# Mutational analysis of a nanobody against a DUF2190 family protein

The target was a DUF2190 family protein from Burkholderiaceae, or possibly one domain of it. Its site spanned several strands and loops, presenting small nonpolar side chains, exposed backbone and a few aromatic and acidic residues.

Target sequence: MKNYIQDGDILTVTLAKDVNSGDLVLLGSSKTPAVAYGSYAANVPGEYALDGVFELPAVAADAAIVGDAAYFDVAAGTVTAKADGNTPVGIYADVKRANVGVARVRLLRTQ

Starting nanobody (VHH): DVQLVESGGGLVQPGGSLRLSCAASGFTSSINIMGWFRQAPGKEREFIGAINVGSGNTYYEVSEKGRFTISRDNSKNTLYLQMNSLRPEDTAVYYCAALARIGLFRWKQYWGQGTLVTVSS

In silico complex, binder last:
């Protein structure tokens, strides 16, 4: 008998806010990072990826190398290299050069 | 595609103020973030600050906080940079940039052609 229900890579989640495809959100009290597969109105169930490497909006001024810690500034809606006041969401999966508005991020595995 | 056109550059005396505009056209509904950069002669392009189009929240490179203010008119798809207390070292070409969604998990950064600001007595 198995206690397996589904793969943990994707969750169906209902959030109380509008979400656009490709947005990073922080789930629950653990602030678990997830990326939206589609655009969802507030209170509509949606699918969110919890694992993988994603290209995400990022603070253009920041520079980083592969493996540097990546954080999320909820107010700006951007990945940042600055830890203070921001939530850890993974690591930079590729070199992030200054003045580039995106970064590749491998999502934090919280298990 | 997205097109960006800056305006409002010119000659200004030290201590003066200037307001730059950036008009966006094309697929403007796909724009997630808009921001300002500048490039002084002989220097690398540097980030000034940006606004998240959805939330209206702004963020700035620390060295520019307090003198420069970014705002956006959603109805006109126009980004603004209010520059106060200008100094000769603020002389640069100022660029508007936009980060737009172009597919599932795909983004593209677009640039304007720039507007020259000269601060000199």
């Amino acid at each position: 008998m198995k206690n397996y229900i589904q793969d943990g890579d994707i969750l169906t989640v209902t959030l109380a806010k509008d979400v656009n495809s490709g947005d990073l959100v922080l789930l629950g009290s653990s602030k678990t990072p997830a990326v939206a597969y589609g655009s969802y109105a507030a209170n509509v169930p949606g699918e969110y990826a919890l694992d993988g490497v994603f290209e995400l909006p990022a603070v253009a001024a920041d520079a980083a190398i592969v493996g540097d810690a990546a954080y999320f500034d909820v107010a700006a809606g951007t990945v940042t290299a600055k830890a203070d006041g921001n939530t850890p969401v993974g690591i930079y999966a590729d070199v992030k050069r200054a003045n580039v508005g995106v970064a590749r991020v491998r999502l934090l595995r919280t298990q | 595609d997205v097109q960006l056109v800056e305006s409002g550059g010119g000659l200004v005396q030290p201590g003066g103020s200037l307001r730059l505009s950036c008009a966006a056209s094309g697929f403007t509904s796909s724009i997630n973030i808009m921001g300002w950069f500048r490039q002084a002669p002989g220097k690398e392009r540097e980030f000034i600050g940006a606004i998240n189009v959805g939330s209206g929240n702004t963020y700035y490179e620390v060295s520019e906080k307090g003198r420069f203010t970014i705002s956006r008119d959603n109805s006109k798809n126009t980004l603004y940079l209010q520059m106060n207390s200008l100094r000769p070292e603020d002389t640069a070409v100022y660029y508007c940039a936009a980060l737009a969604r172009i597919g599932l998990f795909r983004w593209k950064q677009y640039w304007g052609q720039g507007t020259l600001v000269t601060v000199s007595s």

All structures and outcomes below are computed predictions that have not been verified by experiment. Numbering is sequential along each chain and follows no antibody scheme. Residues belong to the nanobody unless identified as the target's.

The starting design engaged the target through its CDR2 and CDR3 loops and framework residues Phe37, Arg45 and Phe47. Each candidate was built from, and compared with, the best design so far, called the reference.

## CDR2 and the aromatic residues of CDR3

With Asn57→Tyr in CDR2, predicted affinity rose sharply. The asparagine had rested against target Ala75 and hydrogen-bonded to its backbone. Tyrosine gave up that bond but covered both target Ala75 and Ala76, while Tyr59 lost contact with target Val59 and Thr78. A broad ring probably suited the two exposed methyl groups, and this candidate became the reference.

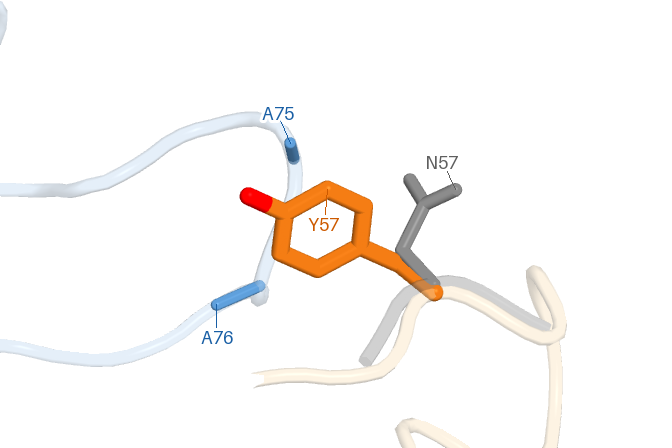
Asn57→Tyr beside target Ala75 and Ala76, with the old side chain gray, the new one orange and target residues blue. These views use one predicted model apiece and draw its polar contacts as dashes; the discussion ignores those that don't recur across predictions.

Phe105→Ile in CDR3 underperformed badly in silico. Phenylalanine had reached target Gly22, Val35, Tyr37 and Phe54, whereas isoleucine kept only the first and last. Arg101 gained a salt bridge to target Asp23, and the Leu104 backbone bonded to target Ser21 and Gly22, but these additions apparently did not compensate for a poorer fit.

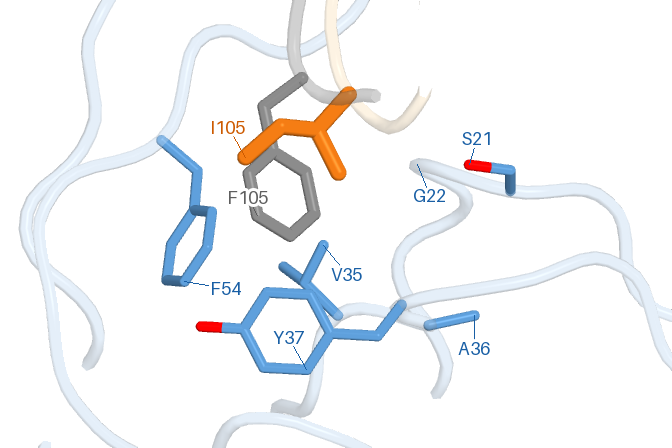
Phe105→Ile among target Gly22, Val35, Tyr37 and Phe54.

A candidate combining Tyr59→Ile, Trp107→Asn and Gln109→Glu was far less likely to bind, by the model. In the reference, Tyr59 met target Ala76, and Gln109 bonded to the backbone of target Asn99 and Gly101. Trp107 lay across target Glu55, Pro57 and Val102 and hydrogen-bonded to that glutamate's backbone. The candidate could not be placed reliably, and no single mutation could be blamed.

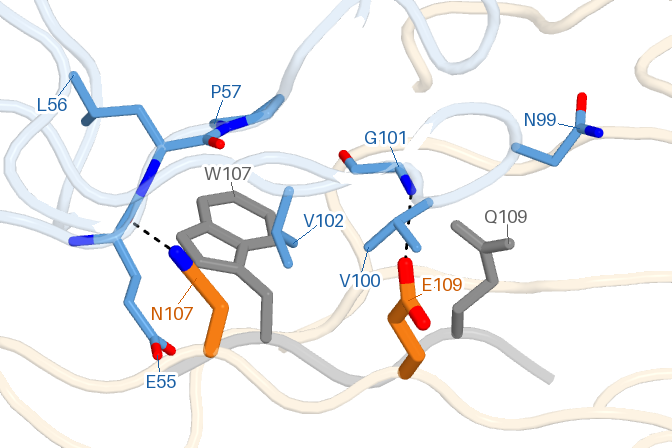
Trp107→Asn and Gln109→Glu near target Glu55, Pro57, Asn99 and Gly101.

Asn32→Arg, Tyr59→Met and Trp107→Tyr together were greatly inferior by the score. Asn32, in CDR1, had only grazed target Asp23 and Pro57, but the other two positions had supplied aromatic packing. No dependable complex emerged. Tyrosine may have been too small to replace the indole of Trp107, although that change was not isolated.

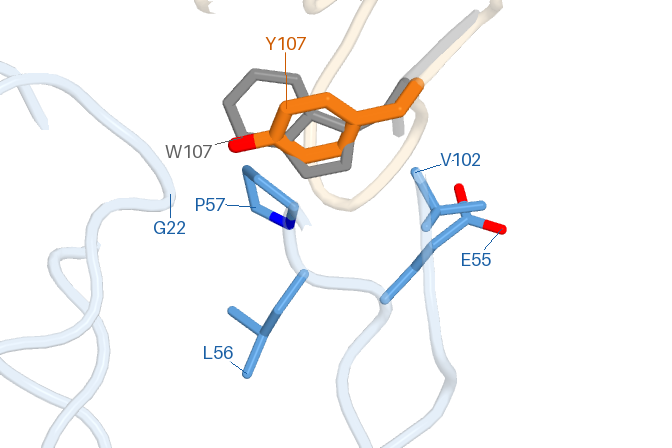
Trp107→Tyr overlaid on the reference pose, near target Glu55, Pro57 and Val102.

Predicted affinity fell steeply with Ser55→Ile, Leu99→Gln and Leu104→Tyr. Ser55 had skimmed target Ala75, Leu104 had leaned on target Tyr37, and Leu99 had nestled against target Pro57, Gly101 and Val102. A polar amide plausibly suited this last, nonpolar patch poorly, but the binding mode was too uncertain to confirm it.

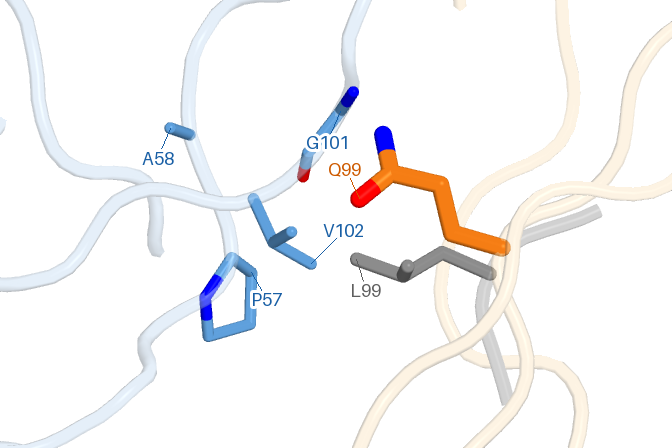
Leu99→Gln beside target Pro57, Gly101 and Val102.

## CDR1 and CDR2 along the target's alanine loop

Ile33→Val in CDR1 was expected to give a much weaker binder. Isoleucine had lightly touched target Pro57 and Thr78, while valine, one carbon smaller, made no consistent contact. Arg101 gained the salt bridge to target Asp23. These modest changes did not explain the size of the loss.

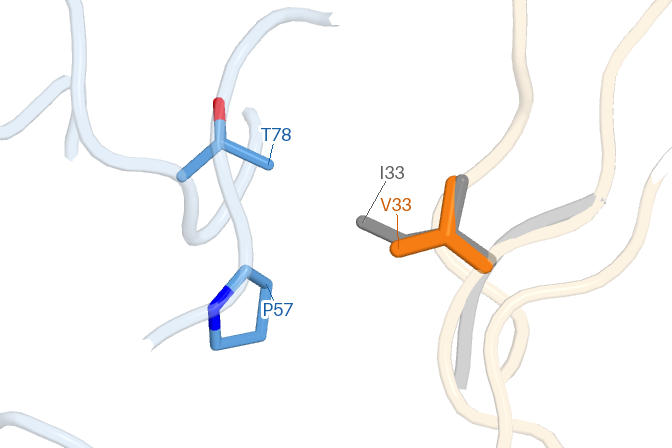
Ile33→Val near target Pro57 and Thr78.

The Asn52→Trp candidate underperformed the reference by a wide margin in silico. Asn52 had hydrogen-bonded to the backbone of target Ala76, and the variant found no convincing orientation. The bulky indole may not have fitted where a small amide approached the main chain.

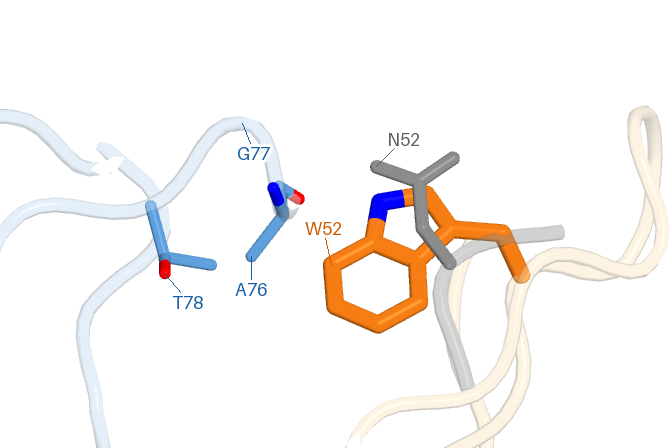
Asn52→Trp beside target Ala76, Gly77 and Thr78.

Asn32→Arg and Leu104→Gln, with the reversion Tyr57→Asn, were far inferior by the score. The nanobody adopted a different pose, in which Arg32 formed a salt bridge with target Asp7, outside the original site. Position 57 no longer held target Ala75 and Ala76, nor position 104 target Tyr37. The new charge pair seemed a poor exchange for that packing.

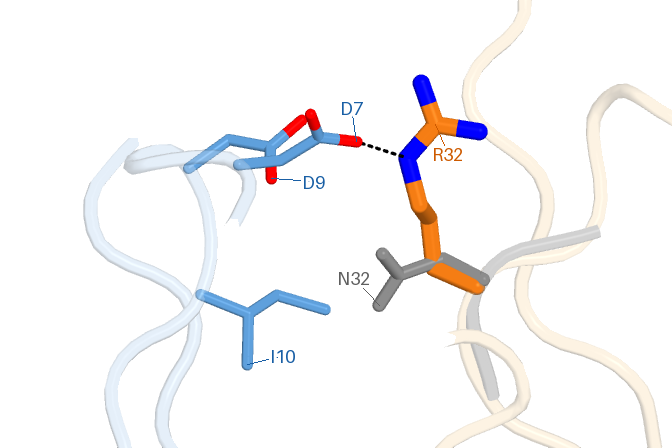
Asn32→Arg near target Asp7, Asp9 and Ile10, with the reference binder overlaid on the new pose.

## CDR3 and its surroundings

The combination of Tyr57→Asn, Arg106→Lys and Gln109→Glu made binding much less likely, by the model. It removed the ring over target Ala75 and Ala76 and altered a residue marginally in contact with target Glu55. Glutamate also lacks the amide hydrogens that Gln109 could donate to the target backbone. With no trustworthy complex, these contributions remained unresolved.

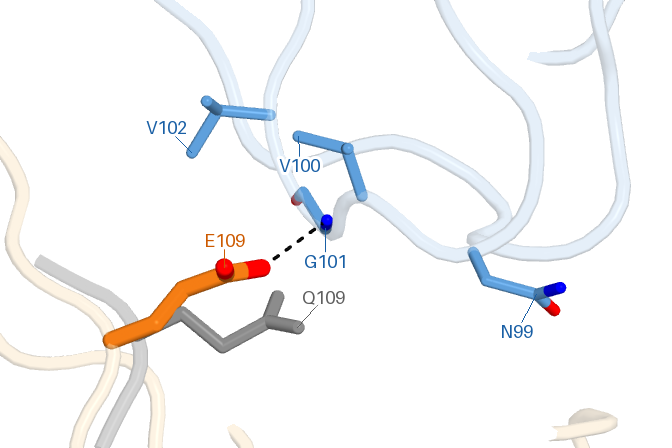
Gln109→Glu beside target Asn99, Val100 and Gly101.

Trp107→Arg alone caused a large fall in predicted affinity, and the model could no longer position the nanobody with confidence. Arginine can donate hydrogen bonds, but its flexible, charged side chain probably could not reproduce the broad indole face against target Pro57 and Val102, even with acidic target Glu55 nearby.

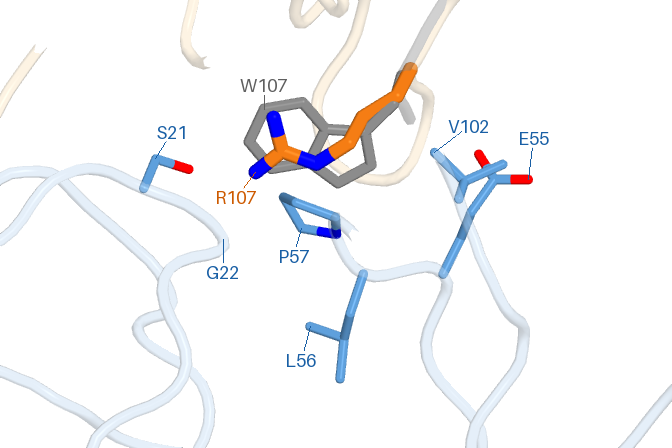
Trp107→Arg overlaid on the reference pose, near target Glu55, Pro57 and Val102.

A candidate carrying Tyr57→Asn, Leu104→Arg and Gln109→Asp was expected to be a far weaker binder. Its geometry was uncertain. Polar or charged groups replaced the side chains lying on target Ala75, Ala76 and Tyr37, and aspartate could not donate glutamine's bonds to target Asn99 and Gly101. Any of these changes may have contributed.

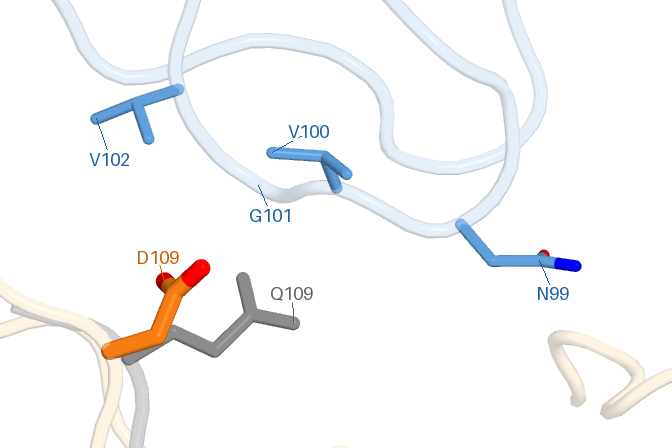
Gln109→Asp beside target Asn99, Val100 and Gly101.

Arg101→Asn was inferior by the score. Arginine had brushed target Asn20, Ser21 and Asp23, whereas asparagine only just reached the serine. A backbone hydrogen bond gained between Phe47 and target Asn99 did not offset the change. Length and positive charge near the target aspartate may have mattered despite the light contact.

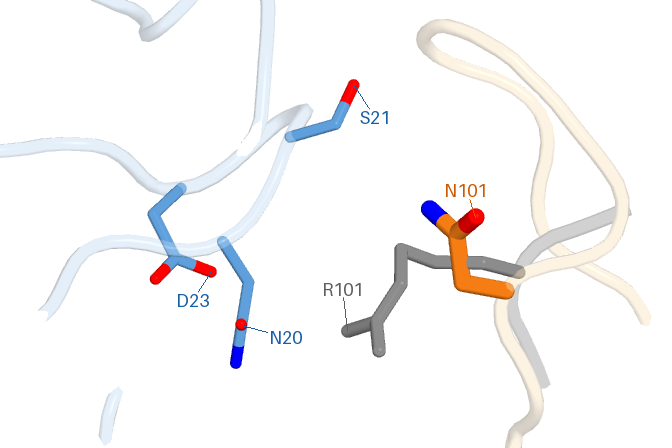
Arg101→Asn near target Asn20, Ser21 and Asp23.

Together, Asn32→Gln, Ser55→Ala and Leu99→Val underperformed heavily in silico. Positions 32 and 55 remained peripheral, while Val99 kept target Gly101 but lost target Pro57 and Val102. Ile33, Asn52 and Trp107 gained packing against target Thr78, Ala76 and Leu56, respectively. The shorter reach at position 99 was a plausible but unisolated cause.

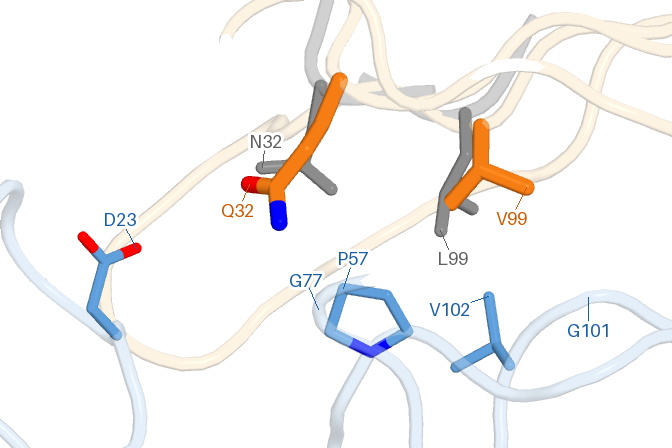
Leu99→Val and Asn32→Gln among target Asp23, Pro57, Gly77, Gly101 and Val102.

With Arg101→Thr, predicted affinity fell sharply. Threonine retained none of arginine's faint contacts with target Asn20, Ser21 and Asp23. As with asparagine, a short neutral side chain appeared ill suited to this polar, acidic patch.

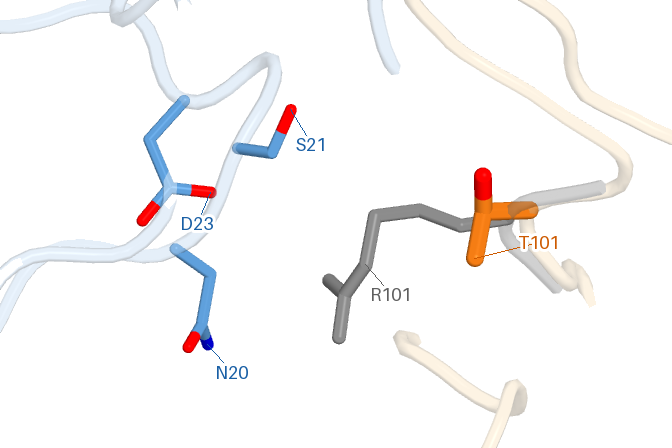
Arg101→Thr near target Asn20, Ser21 and Asp23.

Tyr57→Ile, Arg101→Lys and Phe105→Tyr yielded a candidate far less likely to bind, by the model. No reliable arrangement was found. Lysine preserved the charge at position 101, but isoleucine removed the ring over target Ala75 and Ala76, and tyrosine added a hydroxyl that may have been hard to accommodate near target Phe54. Their effects could not be separated.

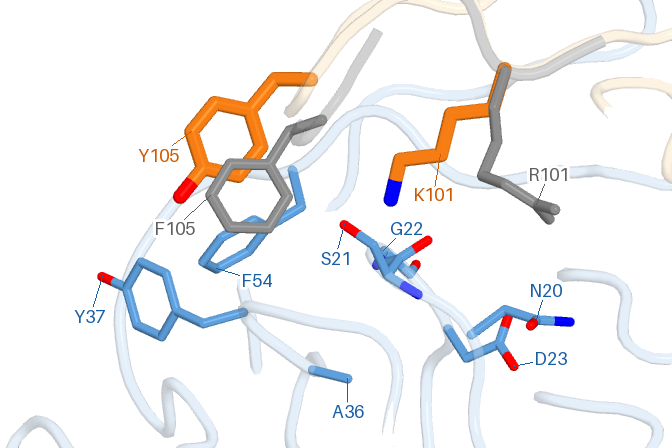
Phe105→Tyr and Arg101→Lys overlaid on the reference pose, near target Asp23, Tyr37 and Phe54.

Arg106→Lys left predicted affinity essentially unchanged. Both basic side chains made only glancing contact with target Glu55, consistent with a tolerated exchange at the periphery. Arg101 gained the salt bridge to target Asp23, but the mutation was not carried forward.

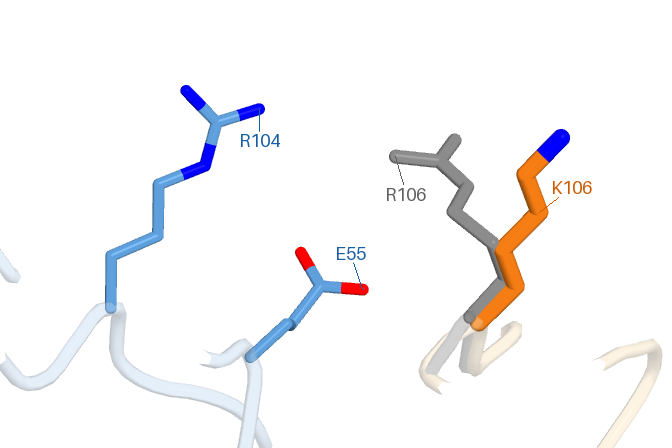
Arg106→Lys near target Glu55 and target Arg104.

## Contacts across the three loops

The candidate with Asn32→Tyr, Ser55→Asn and Leu104→Ile outperformed the reference in silico. Where Asn32 had scarcely reached the surface, Tyr32 lay against target Pro57 and Gly77 and hydrogen-bonded to the glycine's backbone. Asn55 turned a faint contact with target Ala75 into a hydrogen bond to its backbone. Ile104 only grazed target Ser21 and Tyr37, loosening leucine's contact, and Arg101 formed the salt bridge to target Asp23. The added packing and bonds probably helped, although no mutation could be credited alone. All three entered the new reference.

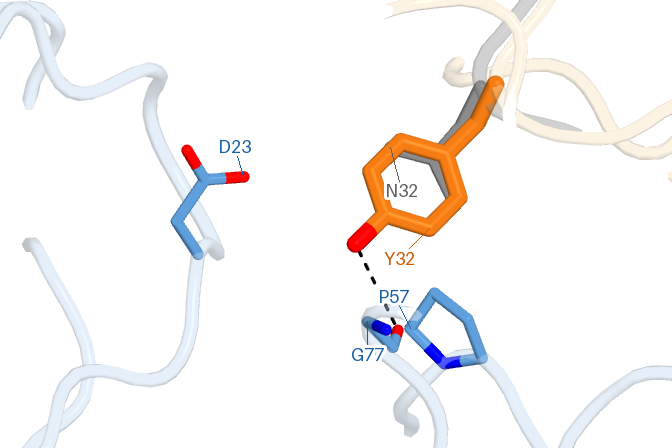
Asn32→Tyr beside target Asp23, Pro57 and Gly77.

Against this reference, Asn52→Thr, Tyr57→Ile and Trp107→Leu were far inferior by the score. The replaced residues had bonded to the backbone of target Ala76 and Glu55 and covered both the alanine loop and target Pro57 and Val102. The model settled on no credible complex, possibly because smaller side chains weakened both regions at once.

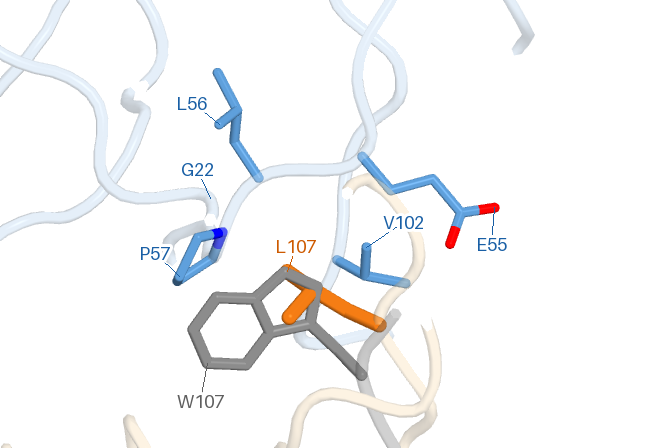
Trp107→Leu near target Glu55, Pro57 and Val102.

Phe105→Asp was expected to give a weaker binder. Aspartate hydrogen-bonded to the backbone of target Gly22 but surrendered the ring's packing there and against target Val35, Tyr37 and Phe54. The penalty was smaller than isoleucine's, albeit against a different reference, so hydrophobicity alone did not seem to explain the preference at this position.

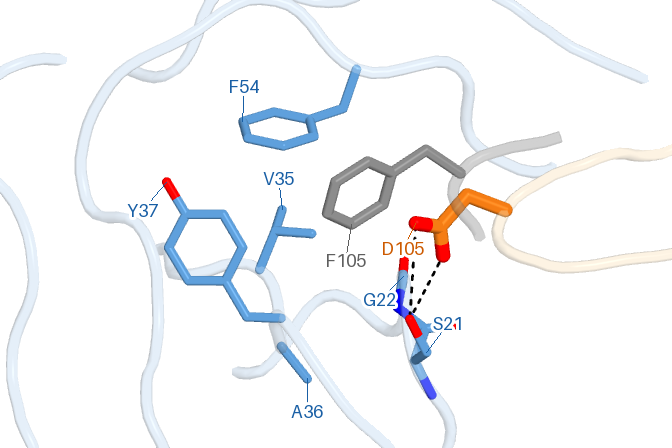
Phe105→Asp among target Gly22, Val35, Tyr37 and Phe54.

## The whole interface

The best design carried Asn32→Tyr, Ser55→Asn, Asn57→Tyr and Leu104→Ile. It was far superior to the starting nanobody by the score, and its interface was modelled with confidence.

Final sequence: DVQLVESGGGLVQPGGSLRLSCAASGFTSSIYIMGWFRQAPGKEREFIGAINVGNGYTYYEVSEKGRFTISRDNSKNTLYLQMNSLRPEDTAVYYCAALARIGIFRWKQYWGQGTLVTVSS

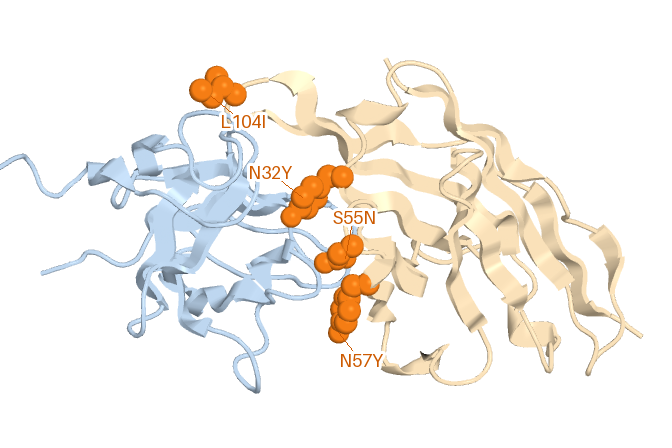
The final complex, with the target pale blue, the binder pale orange and side chains that differ from the start as orange spheres.

The predictions favored broad aromatic side chains over the target's nonpolar patches: Tyr57 on target Ala75 and Ala76, Phe105 among target Val35, Tyr37 and Phe54, and Trp107 across target Glu55, Pro57 and Val102. Tyr32 and Leu99 added packing around target Pro57, although their support came only from combined mutations. The framework contacts with target Ala60, Ala61 and Asn99 were not tested by mutation.

Around this packing, the preferred design bonded to exposed target backbone through the neutral amides of Asn52, Asn55 and Gln109. It also kept Ile33 and the long, positive Arg101 near target Asp23, though that salt bridge appeared in inferior candidates too and was not sufficient by itself.

The predictions disfavored removing the rings at positions 57, 105 and 107, placing tryptophan at 52, and shortening 33 or 101. Less directly, they also argued against an acid at 109 and a shorter or polar side chain at 99.